How can a small protein grip a surface where histidines, carboxylates and amides outnumber the oily side chains? Polar groups give up water when buried and need new partners, while nonpolar patches need a close fit. This is the problem that a site on the endoribonuclease YbeY poses for a 64-residue minibinder. All structures here are computed, and changes in binding reflect how a structure prediction model rates each interface, not measurements.

Target sequence: MHIPGCSQTPFGPENRGSLRSRRGRKTKVVNNAIEVQLGHDDKFVPDGPRITAWVDSALKSVQKRAVAITVRVVTRDEMQNLNVRFRGQNSATNVLSFPSDNLGSQRRGVSGDIAVCSVVVQTEAQEQNKAADAHWAHMIIHGVLHLCGYDHTTDAAATDMESIEVLILRQLGFPDPYNLH

Starting binder: VVIDSSAYENWDHYSALSELLRIFKRAEKEGERVVLFLDKKSGRLNRHIKKLAEKFPNVEIIER

A model of the two together, with the target as the first chain:
């Protein structure tokens, strides 16, 4: 799910101070254009370099580059608040993407925020008898493609997005996520 | 249990399939049948749903 048309994002520079003030939050900058913000219980969450590699893989596959992307691993409560605030839905979901305007006139540049709820992702992986890292990779890639403007509003758009997801995941060594168990 | 696929027309397909899987598994465990109406608008999602439903004898598909 993504929030189209938003020029401000929850994790941009204006909002970083409130997120950084929470005890137990860690910011891990893996490259200048991609910031990964991990939560308190990050033992079962992929580390920043892995998440960054998945972001890079998705961008490369669609010939885009990161300008200012933040990926934040959030709690269920935090995701529920984001989902209410930005989508009007009182529930937590697995991933939300918040596209942002390009900074400057850079071609193929991608900016925005991705919120990923670790509890939801891990619960889904268990329910589907799916390797946790495979599901994490899928959620990150899915979120990045939404930042890049892919969607599923038509059958053709859905086919394009899903085909790209499967291709990227296969290149990373992961199975087709649309074959659920 | 009665489901209309139009309830998922604005969902990411993966998310719709994940939710349907939960419903099918719960109904199977409880000995309940599922009747699922497919809306012809979403051919890609419908193909995914049919493939998933093949794994569940308690699910009946009705195309309309």
């Amino acid at each position: 799910m993504h929030i189209p048309g938003c020029s401000q994002t929850p994790f941009g520079p204006e909002n970083r101070g409130s997120l950084r003030s929470r005890r137990g939050r860690k910011t891990k900058v893996v490259n200048n254009a991609i910031e990964v913000q991990l939560g308190h219980d990050d033992k079962f969450v992929p580390d920043g370099p892995r998440i960054t590699a998945w972001v890079d893989s998705a961008l490369k596959s669609v010939q885009k580059r990161a300008v200012a992307i933040t990926v934040r691993v959030v709690t269920r409560d935090e995701m529920q608040n984001l989902n209410v605030r930005f989508r009007g839905q009182n529930s937590a979901t697995n991933v939300l993407s918040f596209p942002s305007d390009n900074l400057g006139s850079q071609r193929r540049g991608v900016s925005g925020d991705i919120a990923v709820c670790s509890v939801v992702v891990q619960t889904e992986a268990q329910e589907q008898n799916k390797a946790a890292d495979a599901h994490w990779a899928h959620m990150i890639i899915h979120g990045v493609l939404h930042l890049c403007g892919y969607d599923h509003t038509t059958d053709a758009a859905a086919t394009d997005m899903e085909s790209i997801e499967v291709l990227i995941l296969r290149q990373l060594g992961f199975p087709d996520p649309y074959n659920l168990h | 249990v009665v489901i209309d696929s139009s309830a998922y027309e604005n969902w990411d397909h993966y998310s719709a399939l994940s939710e349907l899987l939960r419903i099918f598994k719960r109904a199977e465990k409880e000995g309940e049948r599922v009747v699922l109406f497919l809306d012809k608008k979403s051919g890609r999602l419908n193909r995914h749903i049919k493939k998933l439903a093949e794994k569940f004898p308690n699910v009946e598909i009705i195309e309309r």

Every replacement is in the binder, and each mutant is compared with its parent, the best design so far.

What follows from p.Lys25Ala with p.Lys55Asn? Lys25, in helix 1, hydrogen-bonds to the target backbone at Glu127 and His181; Lys55, in helix 2, bonds to target Asn179 and the Leu180 backbone.

Prediction: Computed binding goes down sharply. No reliable pose emerges, so contacts cannot explain the loss, though the shorter side chains may fall short of these partners.

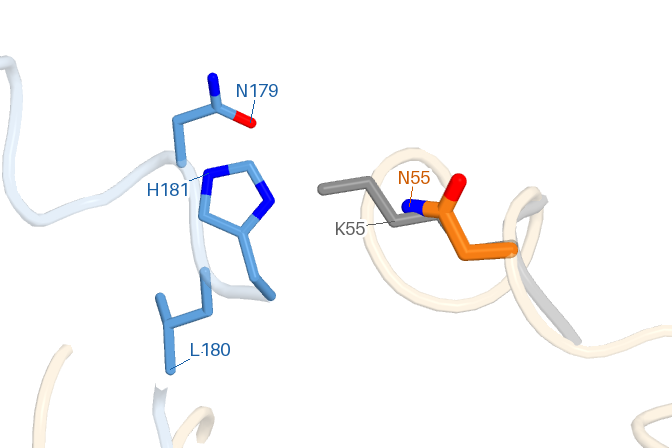
Replacement p.Lys55Asn overlaid on the parent's pose, old side chain gray and new orange, with target Asn179, Leu180 and His181 in blue. Dashes in these pictures mark polar contacts in a single prediction; the text counts only contacts that most of the models share.

How do p.Trp11Arg and p.Asp12Val fare in the loop before helix 1? The Trp11 backbone hydrogen-bonds to target His152, and Asp12 to target His142, His146, His152 and the Met1 backbone.

Prediction: The calculation strongly disfavors the pair and cannot place the binder with confidence. Losing a carboxylate beside clustered histidines could be responsible, as could adding a positive charge.

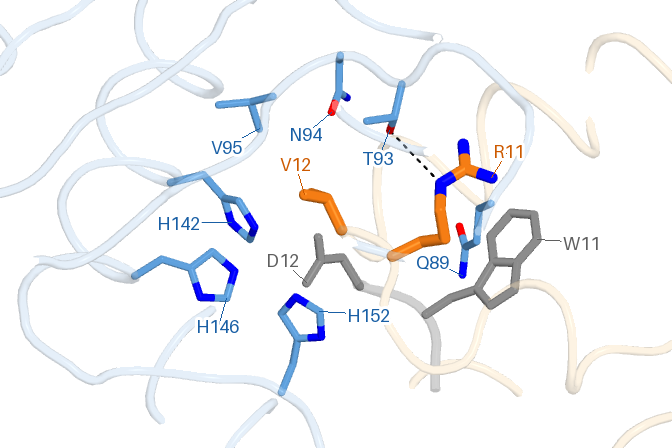
Replacements p.Trp11Arg and p.Asp12Val with target His142, His146 and His152.

What does p.Ser15Asn do in helix 1, where serine only grazes target Asn94?

Prediction: The modelled interface improves, and this mutant becomes the parent. Asn15 hydrogen-bonds to target Asn94, probably because its amide reaches farther than a hydroxyl. The gain comes even though binder Asp12 loses its bond to target His146.

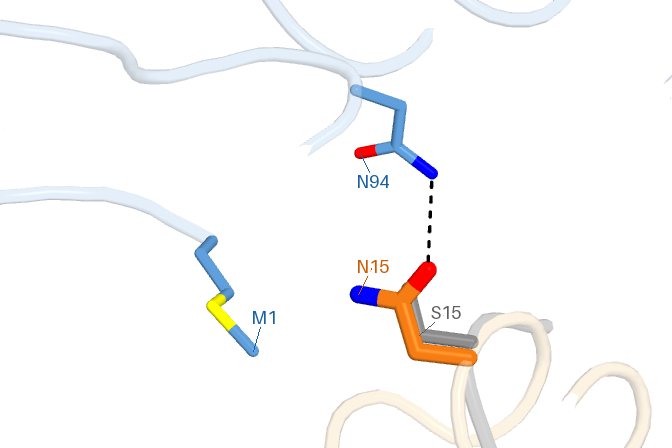
Replacement p.Ser15Asn with target Met1 and Asn94.

What about p.Ser18Leu with p.Arg44Ala? Ser18, in helix 1, hydrogen-bonds to target Gln128; Arg44, in helix 2, lies against target Thr159 and forms a salt bridge with Glu162.

Prediction: Computed binding goes up, and both replacements are kept. Leu18 nestles against target Glu124, Gln128 and Leu180, while the Ala44 backbone bonds to target Asp155. Broader packing may outweigh the lost polar links, but neither replacement can be credited alone.

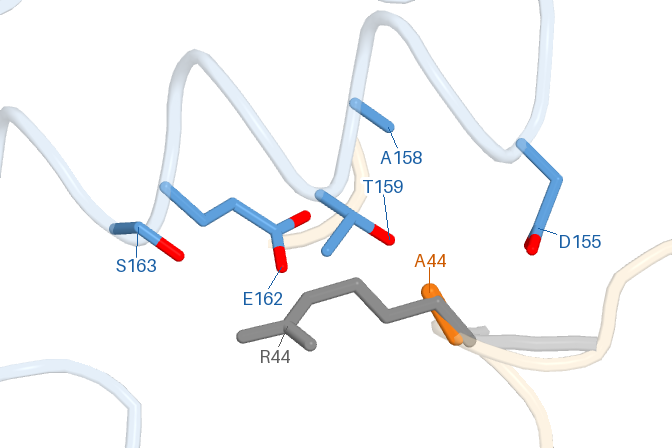
Replacement p.Arg44Ala with target Asp155, Thr159 and Glu162.

What comes of two prolines, p.Asp12Pro and p.Gly43Pro? Asp12 hydrogen-bonds to target His142 and His152, and the Gly43 backbone, in helix 2, to target Asp155.

Prediction: This mutant is inferior by the score. Pro12 touches target Met1 and His152, and Pro43 touches target Asp155, but the hydrogen bonds vanish. Proline has neither a carboxylate nor a backbone NH, and its packing seems insufficient compensation.

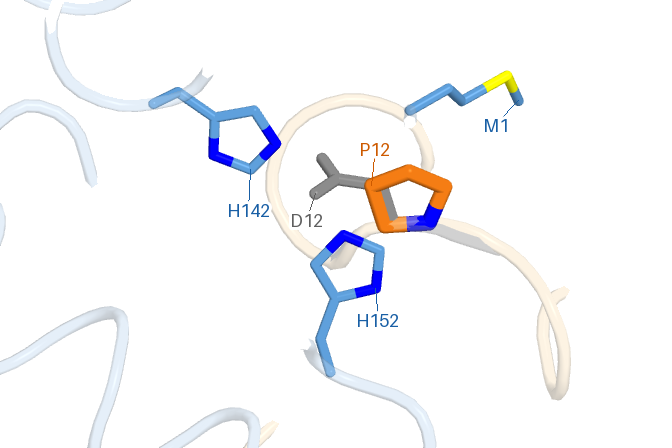
Replacement p.Asp12Pro with target Met1, His142 and His152.

How does p.Lys55Gln affect a position that bonds to target Asn179 and the Leu180 backbone?

Prediction: It is predicted to be harmless, and the parent stays. Gln55 retains only the bond to target Leu180, suggesting that the charge and the second bond are dispensable.

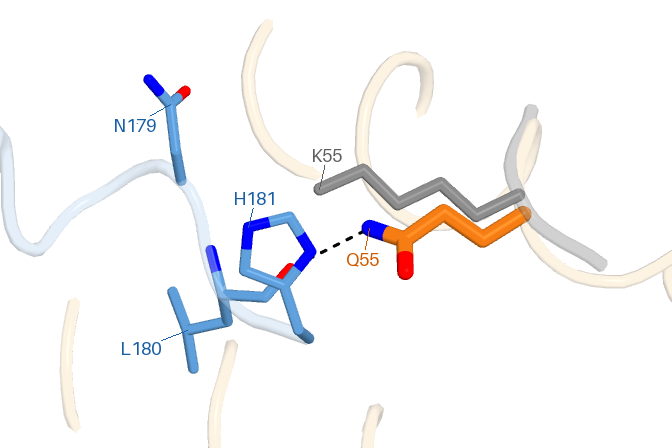
Replacement p.Lys55Gln with target Asn179, Leu180 and His181.

What if p.Asp12Pro accompanies p.His13Arg? Asp12 bonds to target His142 and His152, and His13, which begins helix 1, to target Glu162.

Prediction: The modelled interface deteriorates badly. Pro12 merely rests on target His152, while Arg13 pairs with target Asp155 and touches Ala158. Binder Tyr14 and Gly43 also lose bonds, to target Lys130 and Asp155 respectively, so the disturbance may spread beyond the loop.

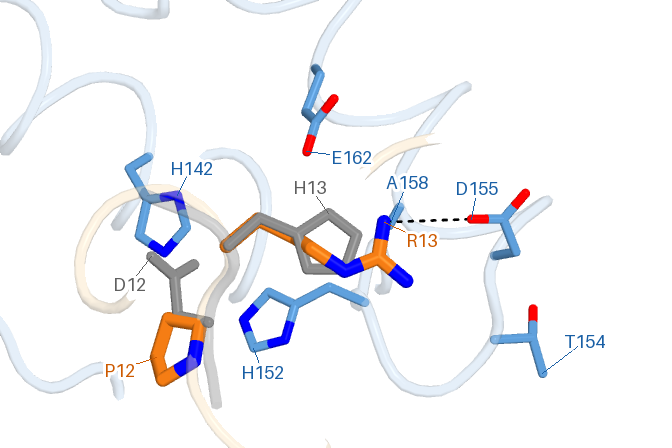
Replacements p.Asp12Pro and p.His13Arg with target His142, His152, Asp155 and Glu162.

What is the effect of p.Asn15Ile with p.Leu17Phe in helix 1? Asn15 bonds to target Asn94, and Leu17 leans on target Leu180.

Prediction: The pair is predicted to be very harmful, leaving no trustworthy pose to inspect. Isoleucine cannot reproduce the amide's hydrogen bond, and phenylalanine may crowd its neighbors.

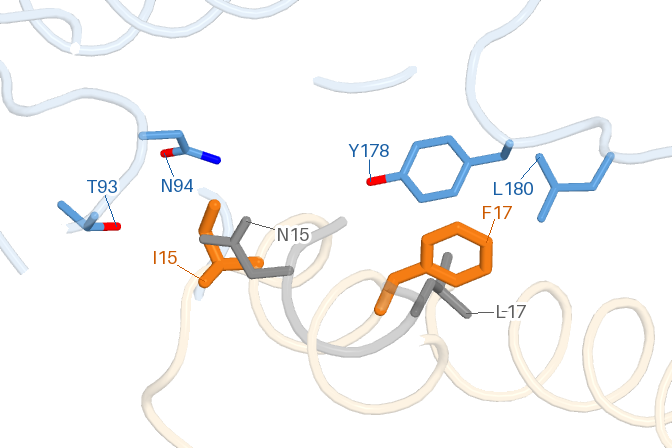
Replacements p.Asn15Ile and p.Leu17Phe with target Asn94, Tyr178 and Leu180.

What does p.Gly43Pro do alone, given glycine's backbone bond to target Asp155?

Prediction: Computed binding holds about level, and the parent is retained. Pro43 trades the bond for packing against the same aspartate. This points to p.Asp12Pro as the likely liability in the double proline mutant.

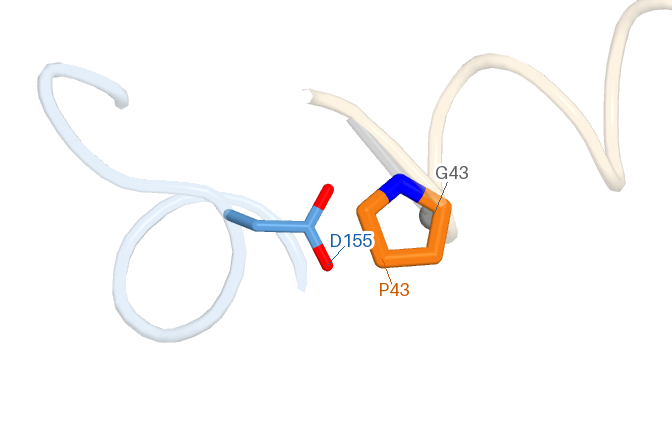
Replacement p.Gly43Pro with target Asp155.

And p.His13Arg alone, where histidine bonds to target Glu162?

Prediction: It is roughly equal by the score and is not adopted. Arg13 forms salt bridges with target Asp155 and Glu162, bonds to Thr159, and touches Ala158 and Tyr178. Arginine suits this acidic patch, but binder Asp12, Tyr14 and Gly43 each lose a hydrogen bond, perhaps cancelling the benefit.

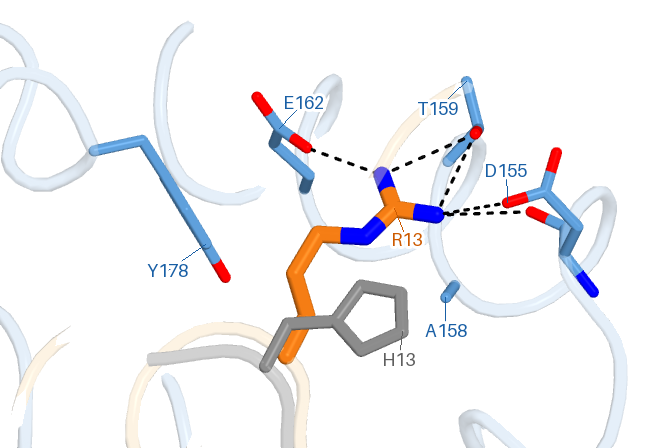
Replacement p.His13Arg with target Asp155, Thr159 and Glu162.

How do p.Leu18Lys and p.Ala44Ile compare with the parent? Leu18 contacts target Glu124, Gln128 and Leu180; the Ala44 backbone bonds to target Asp155.

Prediction: The calculation has no clear preference, so neither is kept. Lys18 forms a salt bridge with target Glu124 but leaves the other two partners. Ile44 keeps the backbone bond and adds packing against target Asp155 and Thr159. Gains and losses apparently balance.

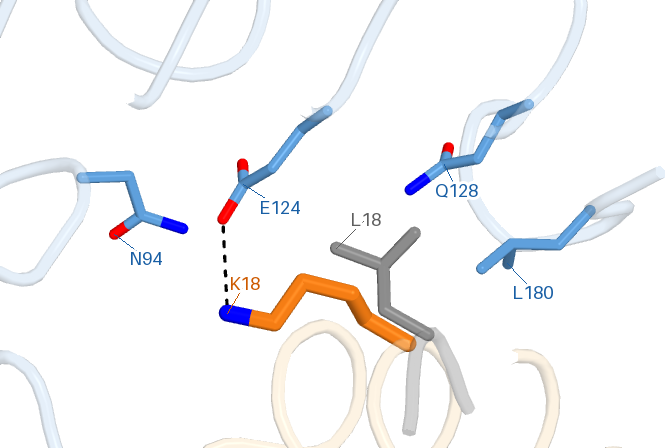
Replacement p.Leu18Lys with target Glu124, Gln128 and Leu180.

What happens with p.Asn15Gln and p.Leu52Ile? Asn15 bonds to target Asn94, and Leu52, in helix 2, sits against target Leu180.

Prediction: This mutant is far inferior by the score. Both new residues keep those partners, so the contacts leave the drop unexplained. A longer amide or a beta-branched side chain within a helix might strain the fit.

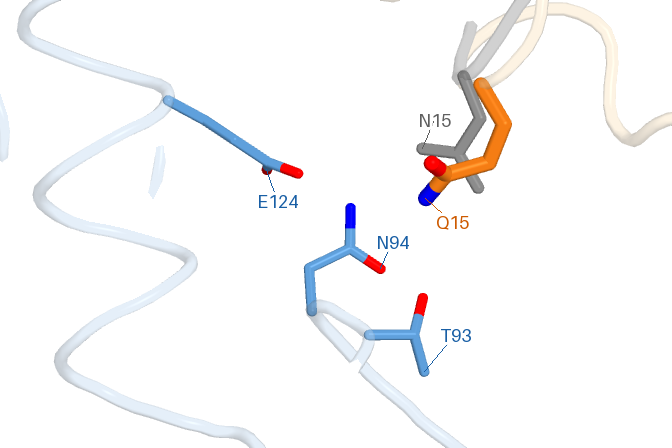
Replacement p.Asn15Gln with target Thr93, Asn94 and Glu124.

Where do p.Arg22His and p.Gly43Asn lead? Arg22, in helix 1, forms a salt bridge with target Glu127, and the Gly43 backbone bonds to target Asp155.

Prediction: Computed binding goes down. Asn43 preserves the backbone bond, but His22 offers target Glu127 a hydrogen bond in place of the salt bridge. Weaker charge attraction is a plausible cause, though binder Leu52 also loses touch with target Leu180.

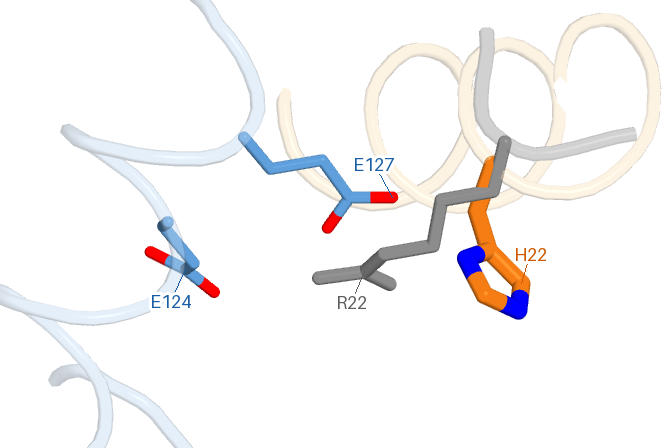
Replacement p.Arg22His with target Glu124 and Glu127.

What do the aromatic replacements p.Leu21Phe and p.Leu45Tyr bring? Leu21, in helix 1, meets target Leu180 and His181; Leu45, in helix 2, scarcely reaches target Asp155.

Prediction: The calculation disfavors them. Phe21 adds contact with target Gln128, and Tyr45 remains peripheral. Binder Tyr14 loses its bonds to target Lys130 and His135 and its packing against Leu180, suggesting that added bulk shifts helix 1.

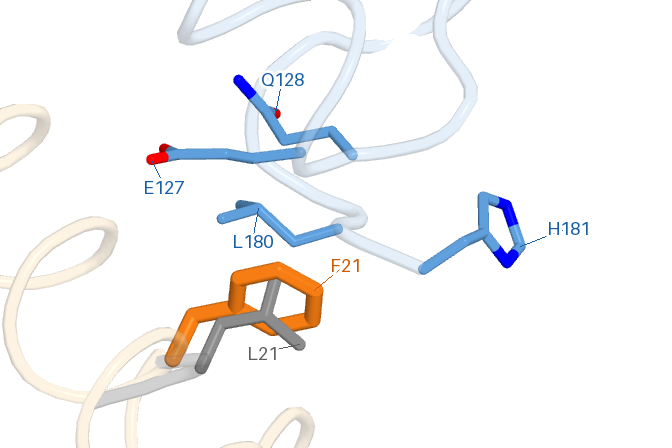
Replacement p.Leu21Phe with target Gln128, Leu180 and His181.

How does p.Leu17Phe fare alongside p.Leu45Met? Leu17 rests on target Leu180, while Leu45 just brushes target Asp155.

Prediction: The modelled interface deteriorates greatly. Met45 stays marginal and Phe17 adds contact with target Tyr178, but binder Tyr14 and Leu18 both lose target Leu180. The ring may displace its neighbors, which would fit both mutants carrying it, although neither isolates it.

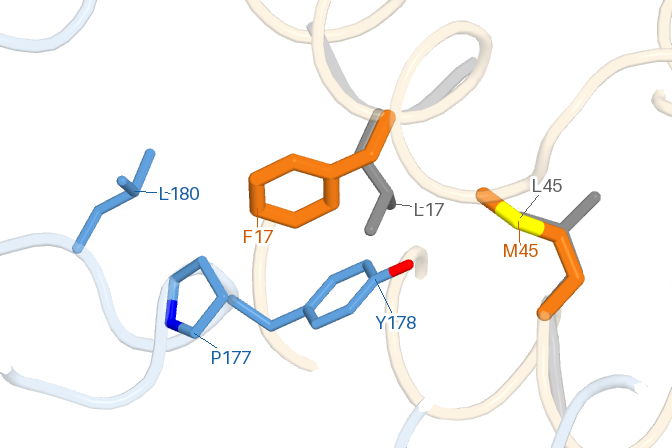
Replacements p.Leu17Phe and p.Leu45Met with target Pro177, Tyr178 and Leu180.

What results from p.Leu18Ile with p.Gly43Asn? Leu18 lies against target Glu124, Gln128 and Leu180, and the Gly43 backbone bonds to target Asp155.

Prediction: The pair is predicted to be harmless but is not carried forward. Ile18 touches only target Glu124, and Asn43 keeps the backbone bond. Both positions seem to allow some variety in shape.

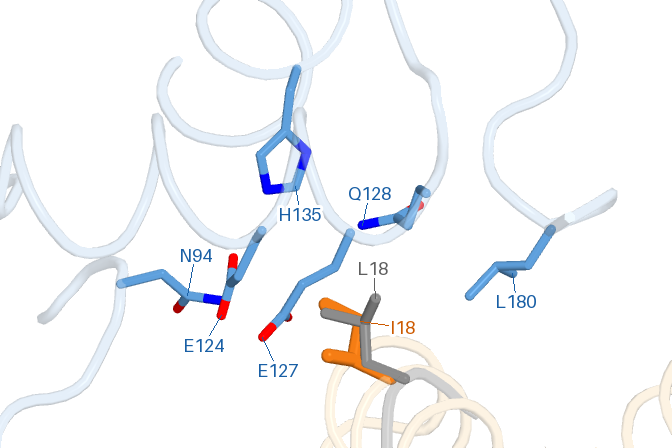
Replacement p.Leu18Ile with target Glu124, Gln128 and Leu180.

What if p.Leu18Ile joins p.Tyr14Phe in helix 1? Tyr14 hydrogen-bonds to target Gln128, Lys130 and His135 and packs among His135, His138, Met139, Pro177, Tyr178 and Leu180. Binder Leu18 touches target Glu124, Gln128 and Leu180.

Prediction: The calculation favors this mutant, and both replacements are kept. Phe14 lies among target Glu124, Gln128, His135, His138, Met139 and Leu180. Binder Ile18 meets target Gln128 and Leu180, and binder Leu17 gains target Tyr178. Perhaps the hydroxyl's bonds do not repay the cost of burying it. The earlier neutral result with Ile18 hints that Phe14 matters more, but neither is tested alone.

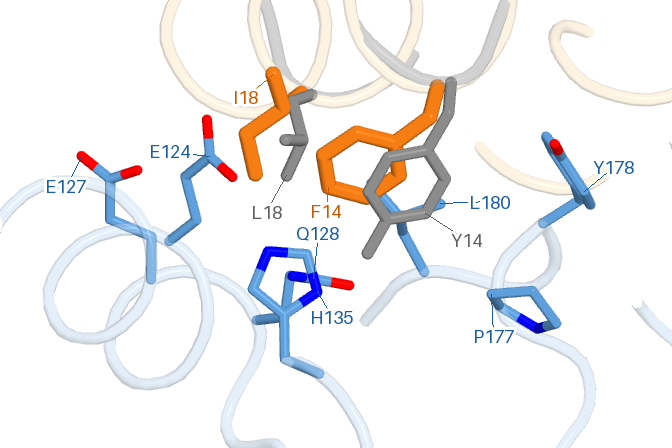
Replacements p.Tyr14Phe and p.Leu18Ile with target Glu124, Gln128, His135 and Leu180.

This last mutant is the best overall, far superior to the start by the score, and its modelled interface is confident. It carries p.Tyr14Phe, p.Ser15Asn, p.Ser18Ile and p.Arg44Ala.

Final binder: VVIDSSAYENWDHFNALIELLRIFKRAEKEGERVVLFLDKKSGALNRHIKKLAEKFPNVEIIER

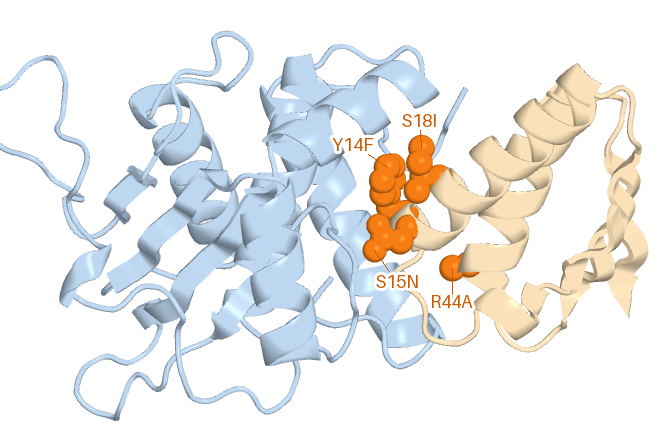
The final complex, with the target pale blue, the binder pale orange and side chains that differ from the start as orange spheres.

For this target, the predictions favor a closely fitted nonpolar core ringed by polar contacts. The binder's core has phenylalanine at 14 against target His135, His138 and Met139, with aliphatic side chains at 17, 18, 21 and 52 covering the patch around target Gln128 and Leu180. At the rim, they favor binder Asp12 by target His142 and His152, binder Asn15 facing target Asn94, and binder Arg22 and Lys25 by target Glu127. Binder His13 and His48 supply hydrogen bonds to target Glu162, and lysine or glutamine at 55 reaches the target backbone. Binder positions 43 and 44, which meet target Asp155 through their backbone, tolerate several side chains, as does 18.

The calculation disfavors mutants that replace Asp12 with a nonpolar residue, exchange Asn15 for isoleucine or glutamine, put rings at 17 or 21, swap Arg22 for histidine, or shorten both Lys25 and Lys55. These warnings all rest on paired replacements, so the blame on any single residue remains an inference.